Interviewer: The target is a winged helix-turn-helix transcriptional regulator from Halobacteria, possibly just one domain of it: MPGEAEDNGLSDEELDLYGYVSSSKRRVSVVTALKDNPMTPKQVAESADIRLNHVSNVLSELSDEALVTCINPHRKRGRVYRLTEVGDRVSKKVIQNE

The starting design is an 87-residue minibinder: SDEEDLREMFELLLRVIGLTREEILDLIRKYRRPEQVREFFRELKRIAREKGRVEELKRVVPKIGRGYEALTRLPLAEVERVLREVQ

A model of the two together, with the target as the first chain:
């Protein structure tokens, strides 16, 4: 009876999000940076070799699509972002097919 | 290059997913802005489902995504020229 749930990698909504991330090199780079651990925007910028203002914009975009979330949103500084459960699945597909 | 990415996307849409050139023209005339990328993939997914090719689409999403990025940066006339040239 195994194999029945084999398609649990991507739902229809996740395919759209997979395409969304894949259509921007910056989005690919940011989700790749967050793959293993939460990061501040500065840490993402360093890991992905992207300017901080671009990282902030990409994190905002990804947050709007529920692919990342801010762990400590009440802070003015030192905000830390992580992939959501959906963001994690999408990032794995992006990295796997690189 | 943007043209190479665009050409590869058109080749995949034609041969792997099985869109007609008319279907591709409809897509690229309707969906051209960066903010429309999710709408583009939703419509492409709908078409792929009708053709029984959703699994094939899943395997080529990264290449289609790069093609869409190129699409957003090139003039429509150039995009249409590249489509006409793809065998």
């Amino acid at each position: 009876m195994p194999g029945e749930a084999e398609d649990n990698g991507l739902s229809d909504e996740e395919l759209d999000l997979y395409g969304y991330v894949s259509s921007s090199k910056r989005r690919v780079s940011v989700v790749t940076a967050l793959k293993d651990n939460p990061m501040t925007p500065k840490q993402v910028a360093e890991s992905a070799d992207i300017r901080l203002n671009h990282v902030s914009n990409v994190l905002s975009e990804l947050s709007d699509e529920a692919l990342v979330t801010c762990i400590n949103p009440h802070r003015k500084r030192g905000r830390v972002y992580r992939l959501t459960e959906v963001g994690d699945r999408v990032s794995k597909k992006v990295i796997q097919n690189e | 290059s943007d043209e190479e990415d665009l050409r590869e996307m058109f080749e995949l849409l034609l041969r792997v997913i099985g869109l007609t050139r008319e279907e591709i023209l409809d897509l690229i005339r309707k969906y051209r802005r960066p903010e429309q990328v999710r709408e583009f993939f939703r419509e492409l997914k709908r078409i792929a489902r009708e053709k029984g090719r959703v699994e094939e689409l899943k395997r080529v999403v990264p290449k289609i995504g790069r093609g869409y990025e190129a699409l957003t940066r090139l003039p429509l006339a150039e995009v249409e020229r590249v489509l006409r040239e793809v065998q």

Where do they meet?

Designer: The binder's third and fourth helices lie against a mostly helical stretch of the target, from Asp12 to Ser23. It offers acidic Asp12 and Asp16, with Glu65 nearby, and packing surfaces on Leu15, Leu17, Tyr18 and Tyr20. All structures and binding changes here are computed, and none is confirmed by measurement.

Interviewer: In the binder, Arg38 touches the target's Leu17, Tyr20 and Glu65, Phe41 its Leu15, Asp16 and Gly19, Arg42 its Asp16, and Glu69 its Ser23. What does R38S+F41Y+R42M+E69L do to predicted affinity?

Designer: Lowers it sharply, leaving no reliable pose. Losing the arginines' salt bridges may contribute, but no single swap can be blamed.

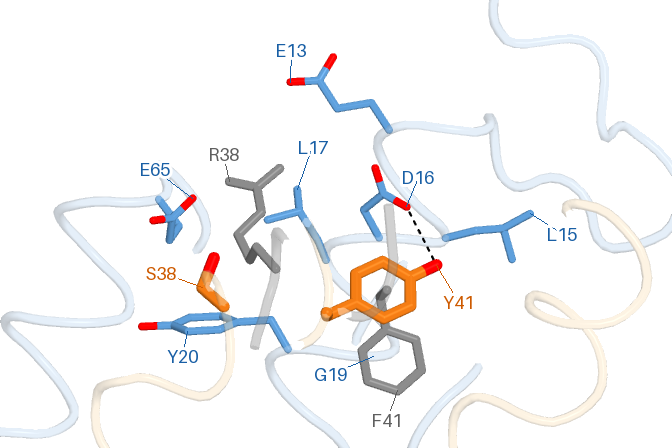
R38S and F41Y near the target's Asp16, Tyr20 and Glu65, with old side chains gray, new ones orange and target residues blue. Here and below, any dashes link polar atoms that lie close in one sampled model; the text follows the consensus of the predictions, so the two can differ.

Interviewer: Binder Arg49, in the third helix, forms a salt bridge with the target's Asp12. Is R49K predicted to be affinity-enhancing, affinity-reducing or neutral?

Designer: Affinity-enhancing in the prediction, and it becomes the working design. Lys49 holds no lasting contact, while binder Pro62 gains the target's Asn97. The bridge seems dispensable, though the contacts don't explain the gain.

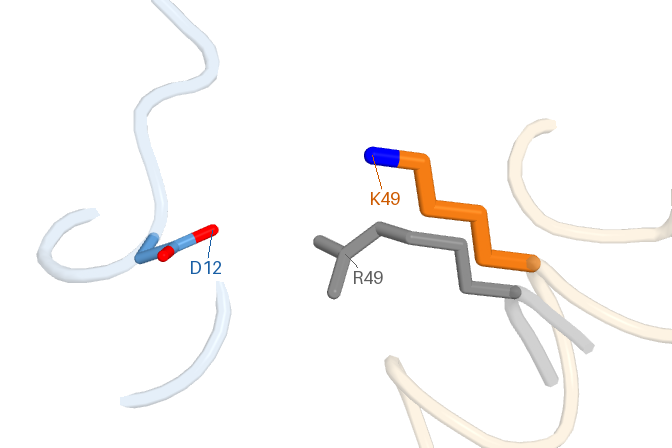
R49K beside the target's Asp12.

Interviewer: Binder Lys45 touches the target's Asp12 and Leu15, and Pro62 its Tyr18 and Asn97. Asp26 and Arg29, in the binder's second helix, have no steady partner. Is D26E+R29E+K45F+P62A modelled as better, worse or the same?

Designer: Far worse. The pose shifts, Phe45 meets the target's Leu15 and Tyr18, and Ala62 only grazes its Ser22. Both glutamates stay off the interface. Removing the charge at 45 may matter, but it isn't tested alone.

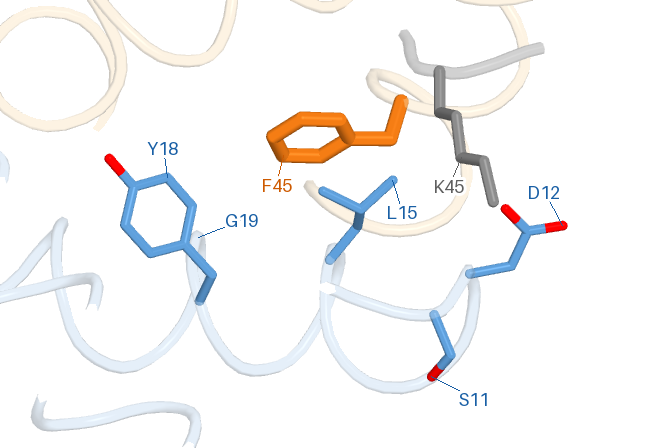
K45F with the target's Asp12, Leu15 and Tyr18.

Interviewer: Binder Val37, in the third helix, rests on the target's Tyr20. Could V37M boost predicted binding?

Designer: No, it is predicted to weaken binding greatly, and the model finds no convincing placement. Methionine is probably too long for this spot.

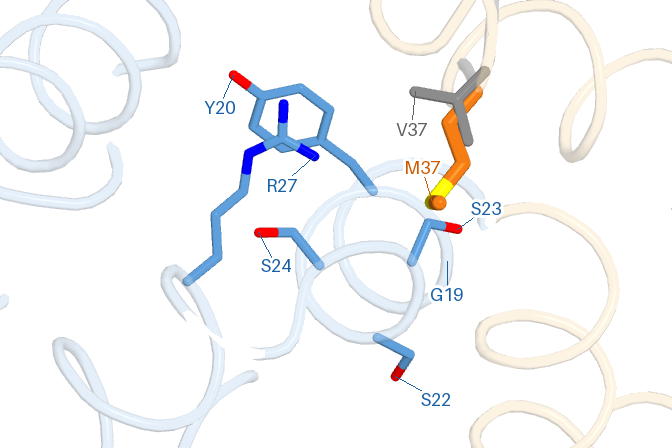
V37M, laid onto the earlier design's pose, near the target's Tyr20 and Ser23.

Interviewer: Binder Leu57, in the fourth helix, touches the target's Leu15. Tell me what L57F does to computed affinity.

Designer: Lowers it. Phe57 still meets Leu15, and binder Lys45 and Lys49 gain salt bridges to the target's Asp16 and Asp12, respectively. The ring may fit less comfortably, but the contacts show no clear cause.

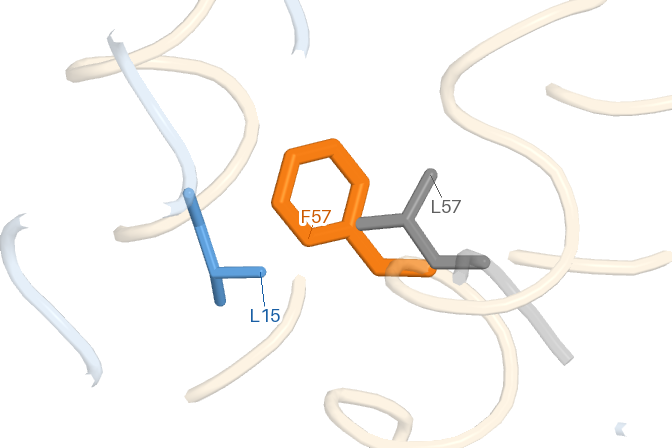
L57F beside the target's Leu15.

Interviewer: A turn further on, binder Val61 sits against the target's Tyr18. How would you classify V61Y?

Designer: As strongly affinity-reducing in the prediction, with no dependable pose. A space suited to compact valine probably cannot take a large ring with a polar tip.

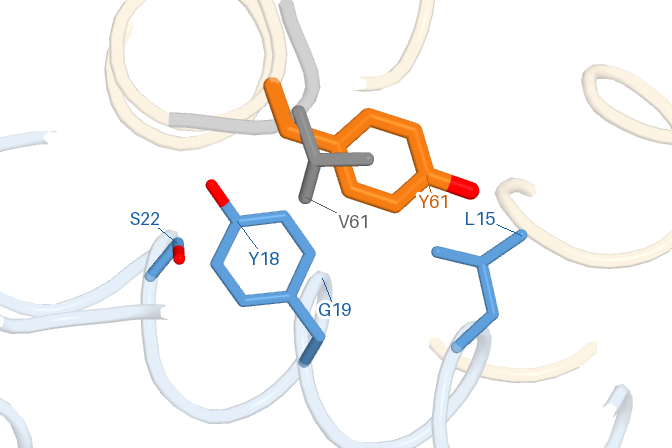
V61Y near the target's Leu15, Tyr18 and Gly19.

Interviewer: Its neighbor Pro62 touches the target's Tyr18 and Asn97. Is P62W expected to bind better, worse or the same as the working design?

Designer: Worse. Tryptophan keeps those partners and adds the target's Ser22. Binder Arg66 now hydrogen-bonds to that serine's backbone but comes close to the target's Lys25, a like charge. Proline's rigid ring may shape the helix in a way that extra surface cannot replace.

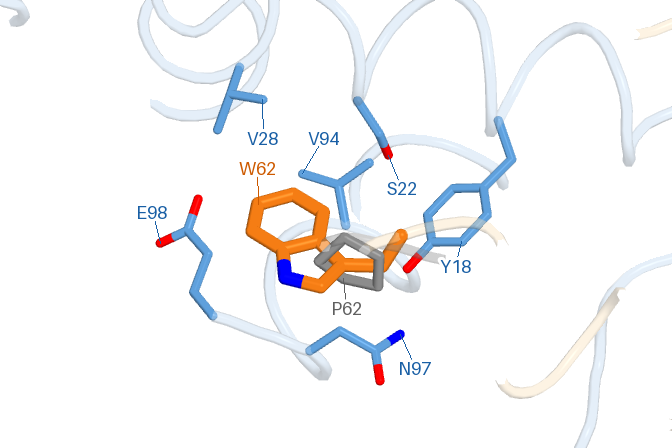
P62W among the target's Tyr18, Ser22 and Asn97.

Interviewer: With that same proline against Tyr18 and Asn97, could P62Q strengthen modelled binding?

Designer: No, it is expected to weaken it. Gln62 keeps both partners, reaches the target's Ser22, and hydrogen-bonds to its Tyr18 and the backbone of its Val94. Since aromatic and polar replacements both lose despite added contacts, I infer that proline's shape matters. Pro62 stays.

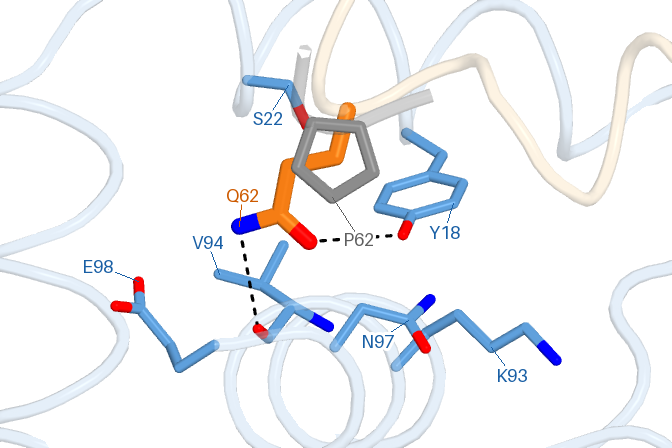
P62Q with the target's Tyr18, Val94 and Asn97.

Interviewer: In the working design, Lys58 of the fourth helix bridges to the target's Asp7 and lies against its Leu10 and Leu15. What does K58M do to predicted affinity?

Designer: Lowers it substantially. Met58 keeps Leu15 and meets the target's Tyr18 and Lys93, but loses Asp7 and Leu10. Lysine probably suits this acidic edge because it combines a greasy stem with a positive tip.

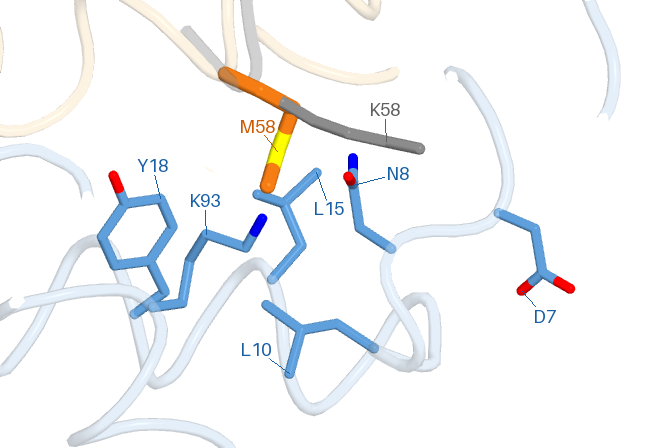
K58M near the target's Asp7, Leu10, Leu15 and Tyr18.

Interviewer: Binder Arg38 currently covers the target's Leu17 and Tyr20 and pairs with its Asp16 and Glu65. Is R38I computed to be enhancing, reducing or neutral?

Designer: It is computed to be strongly affinity-reducing. Ile38 still touches Asp16, Tyr20 and Glu65, but the salt bridges and the Leu17 contact go, and binder Glu69 leaves the target's Ser23. The cause could be lost charge, or isoleucine's branching close to the backbone, which limits its fit.

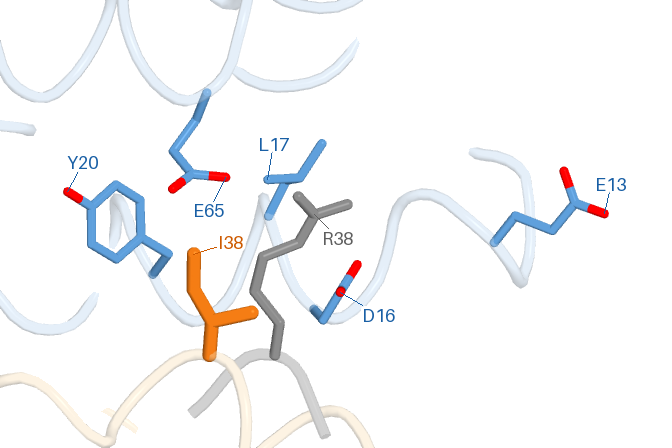
R38I with the target's Asp16, Leu17, Tyr20 and Glu65.

Interviewer: Back to binder Val37, on the target's Tyr20. Does V37A come out better, worse or the same?

Designer: Better in the prediction, so it joins R49K in the working design. Ala37 still touches Tyr20, binder Phe41 gains the target's Ser23, and Lys45 bridges to its Asp16. Taken with methionine's result, this suggests that a small side chain lets the helix settle closer.

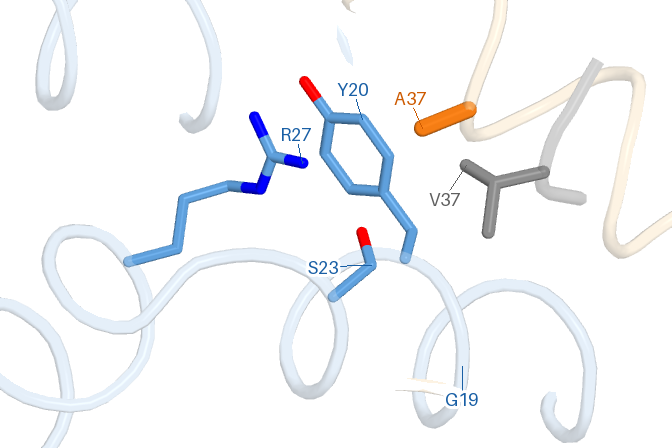
V37A beside the target's Tyr20 and Ser23.

Interviewer: Binder Phe41, in the third helix, now lies over the target's Asp16, Gly19 and Ser23. Could F41Y alone boost computed binding?

Designer: No, a large drop is predicted. Tyr41 hydrogen-bonds to Ser23 and touches the target's Gly19 and Tyr20, but leaves Asp16. Glycine lets a ring lie close to the target's backbone, and accommodating a hydroxyl may disturb that fit.

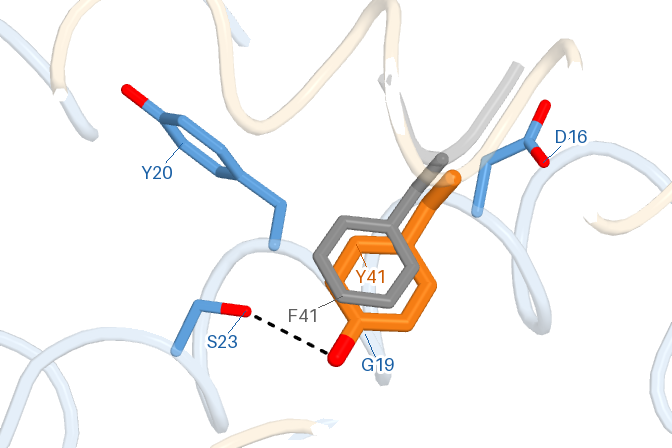
F41Y over the target's Asp16, Gly19, Tyr20 and Ser23.

Interviewer: Binder Glu55, in the fourth helix, sits near the target's Asp12, another negative charge. What does E55K do to modelled affinity?

Designer: Leaves it about unchanged, so Glu55 stays. Lys55 finds no regular partner. Binder Lys49 gains a bridge to the target's Glu13, while Lys45 loses its hydrogen bond to the Asp12 backbone. The repulsion may simply have cost little.

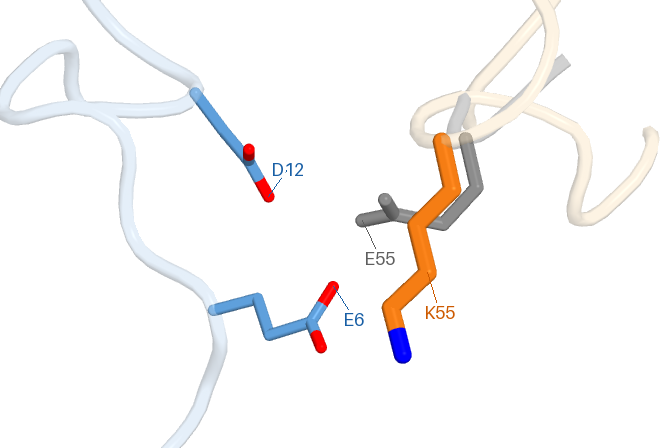
E55K near the target's Glu6 and Asp12.

Interviewer: Binder Arg42 pairs with the target's Asp16, Glu55 is near its Asp12, Pro62 touches its Tyr18 and Asn97, and Glu69 lies along Ser23 to Lys25, hydrogen-bonding to the Lys25 backbone. How do you classify R42K+E55D+P62Q+E69K?

Designer: Predicted to be strongly affinity-reducing. Lys42 touches Asp16 without a salt bridge, Asp55 has no steady partner, and Lys69 only brushes Ser23 and Lys25. Gln62 hydrogen-bonds to Tyr18 and the Asn97 backbone. P62Q already loses alone, and a lysine facing Lys25 may add repulsion, but their shares can't be separated.

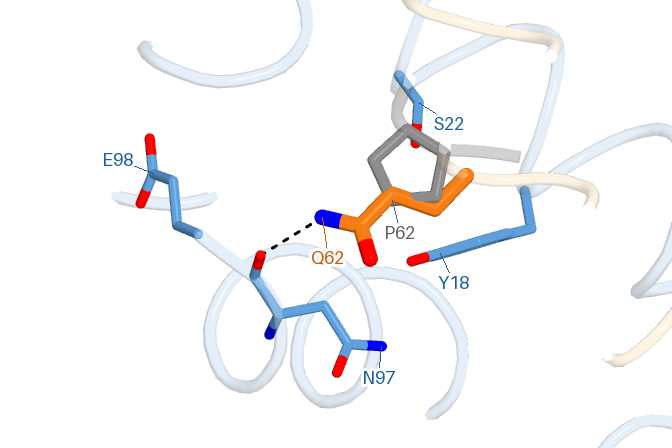
P62Q beside the target's Tyr18, Ser22 and Asn97.

Interviewer: Binder Val61 still rests on the target's Tyr18. Is V61D expected to be better, worse or the same?

Designer: Far worse, with no trustworthy pose. Aspartate is near valine's size, but burying its charge is probably costly. Given tyrosine's result too, this spot seems to need something both compact and nonpolar.

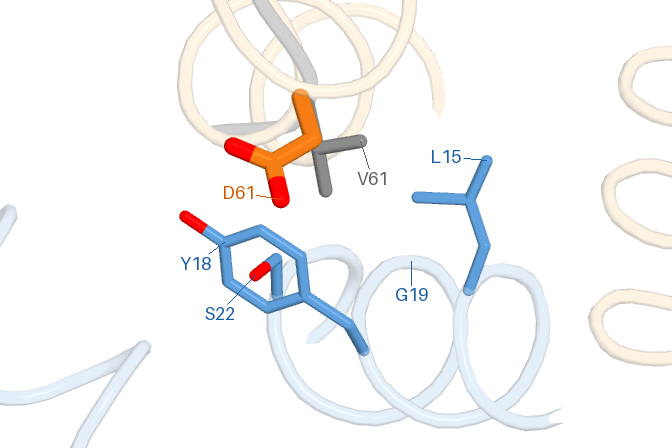
V61D, laid onto the earlier design's pose, near the target's Leu15 and Tyr18.

Interviewer: Binder Gly65, in the fourth helix, just skims the target's Ser22 and Ser23. Could G65H boost predicted binding?

Designer: No, predicted binding falls sharply, and the complex has no well-defined arrangement. The light contact may reflect a gap too narrow for a histidine ring.

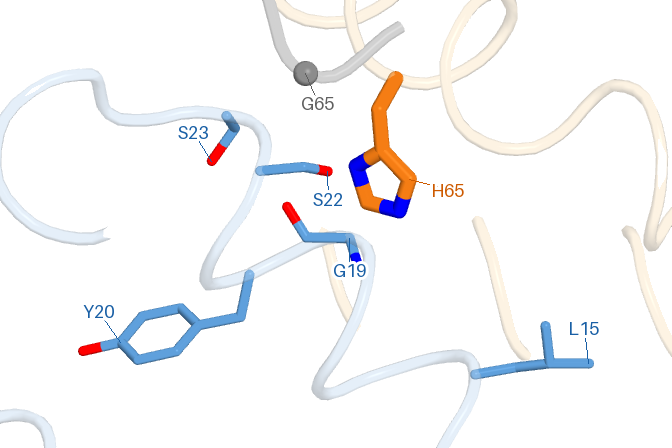
G65H near the target's Gly19, Ser22 and Ser23.

Interviewer: Binder Arg38 still touches the target's Asp16, Leu17, Tyr20 and Glu65. Lys45 contacts its Leu15, Asp16 and the backbone of Asp12 and Glu13. Tyr68 rests on its Ser23, and Arg59 has no steady partner. What does R38L+K45R+R59N+Y68F do to predicted affinity?

Designer: Raises it, and all these swaps enter the working design. Leu38 gives up the salt bridges but keeps arginine's packing partners, including Leu17, which isoleucine missed. Arg45 bridges to both Asp12 and Asp16, Phe68 stays on Ser23, and Asn59 stays clear of the target. A few contacts elsewhere disappear, including binder Leu57's with Leu15. Leucine may supply the packing while Arg45 satisfies the acids, but no swap can be credited individually.

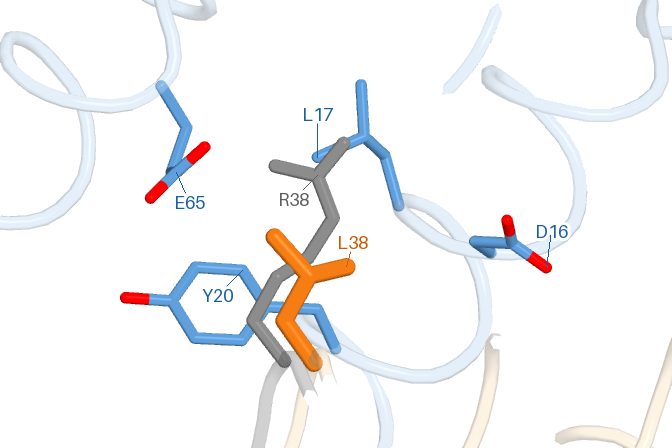
R38L with the target's Asp16, Leu17, Tyr20 and Glu65.

Interviewer: Binder Lys49 now only grazes the target's Asp12. Is the reversal, K49R, modelled as enhancing, reducing or neutral?

Designer: About neutral, so Lys49 stays. Arg49 restores the salt bridge to Asp12, which again brings no evident benefit. Lysine's earlier advantage apparently depends on the surrounding sequence.

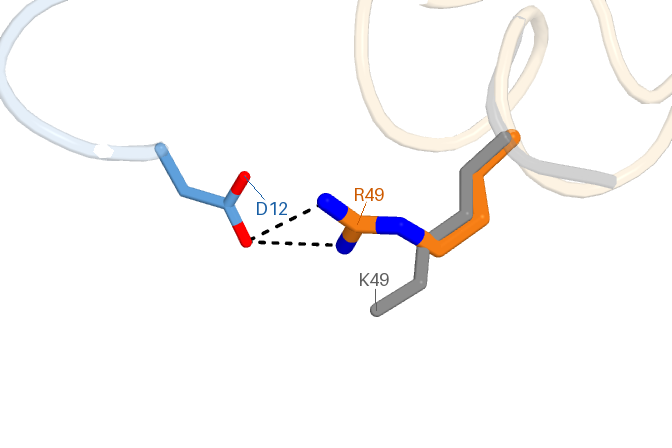
K49R beside the target's Asp12.

Interviewer: Which design is best overall?

Designer: The one carrying V37A+R38L+K45R+R49K+R59N+Y68F, predicted to bind far better than the start, with a confidently modelled interface: SDEEDLREMFELLLRVIGLTREEILDLIRKYRRPEQALEFFRELRRIAKEKGRVEELKNVVPKIGRGFEALTRLPLAEVERVLREVQ

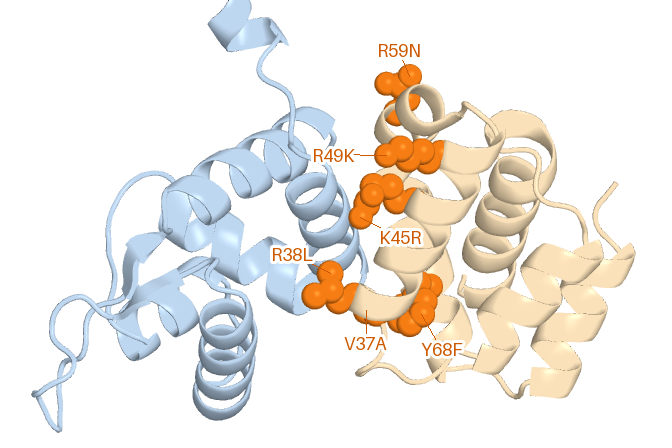
The whole final complex, with the target pale blue, the binder pale orange and side chains that differ from the start as orange spheres.

Interviewer: What does this target want from a binder?

Designer: The predictions favor close, mostly nonpolar packing flanked by positive charges. On the binder's third helix, that means small Ala37 against the target's Tyr20 and Phe41 over its Gly19. The best combination also has Leu38 across the target's Leu17 and Tyr20, Arg45 pairing with its Asp12 and Asp16, and Arg42 against Asp16.

On the fourth helix, they favor Lys58 beside the target's Leu15, compact Val61 and Pro62 on its Tyr18, and glycine at 65. Binder Phe68 and Glu69 complete the interface around the target's Ser23, though neither is tested alone.

They disfavor added bulk at binder positions 37, 57, 61 and 65, a negative charge at 61, a hydroxyl on the ring at 41, isoleucine at 38, methionine at 58 and replacing Pro62. An extra hydrogen bond or salt bridge does not by itself improve predicted binding here, and fit appears to count for more.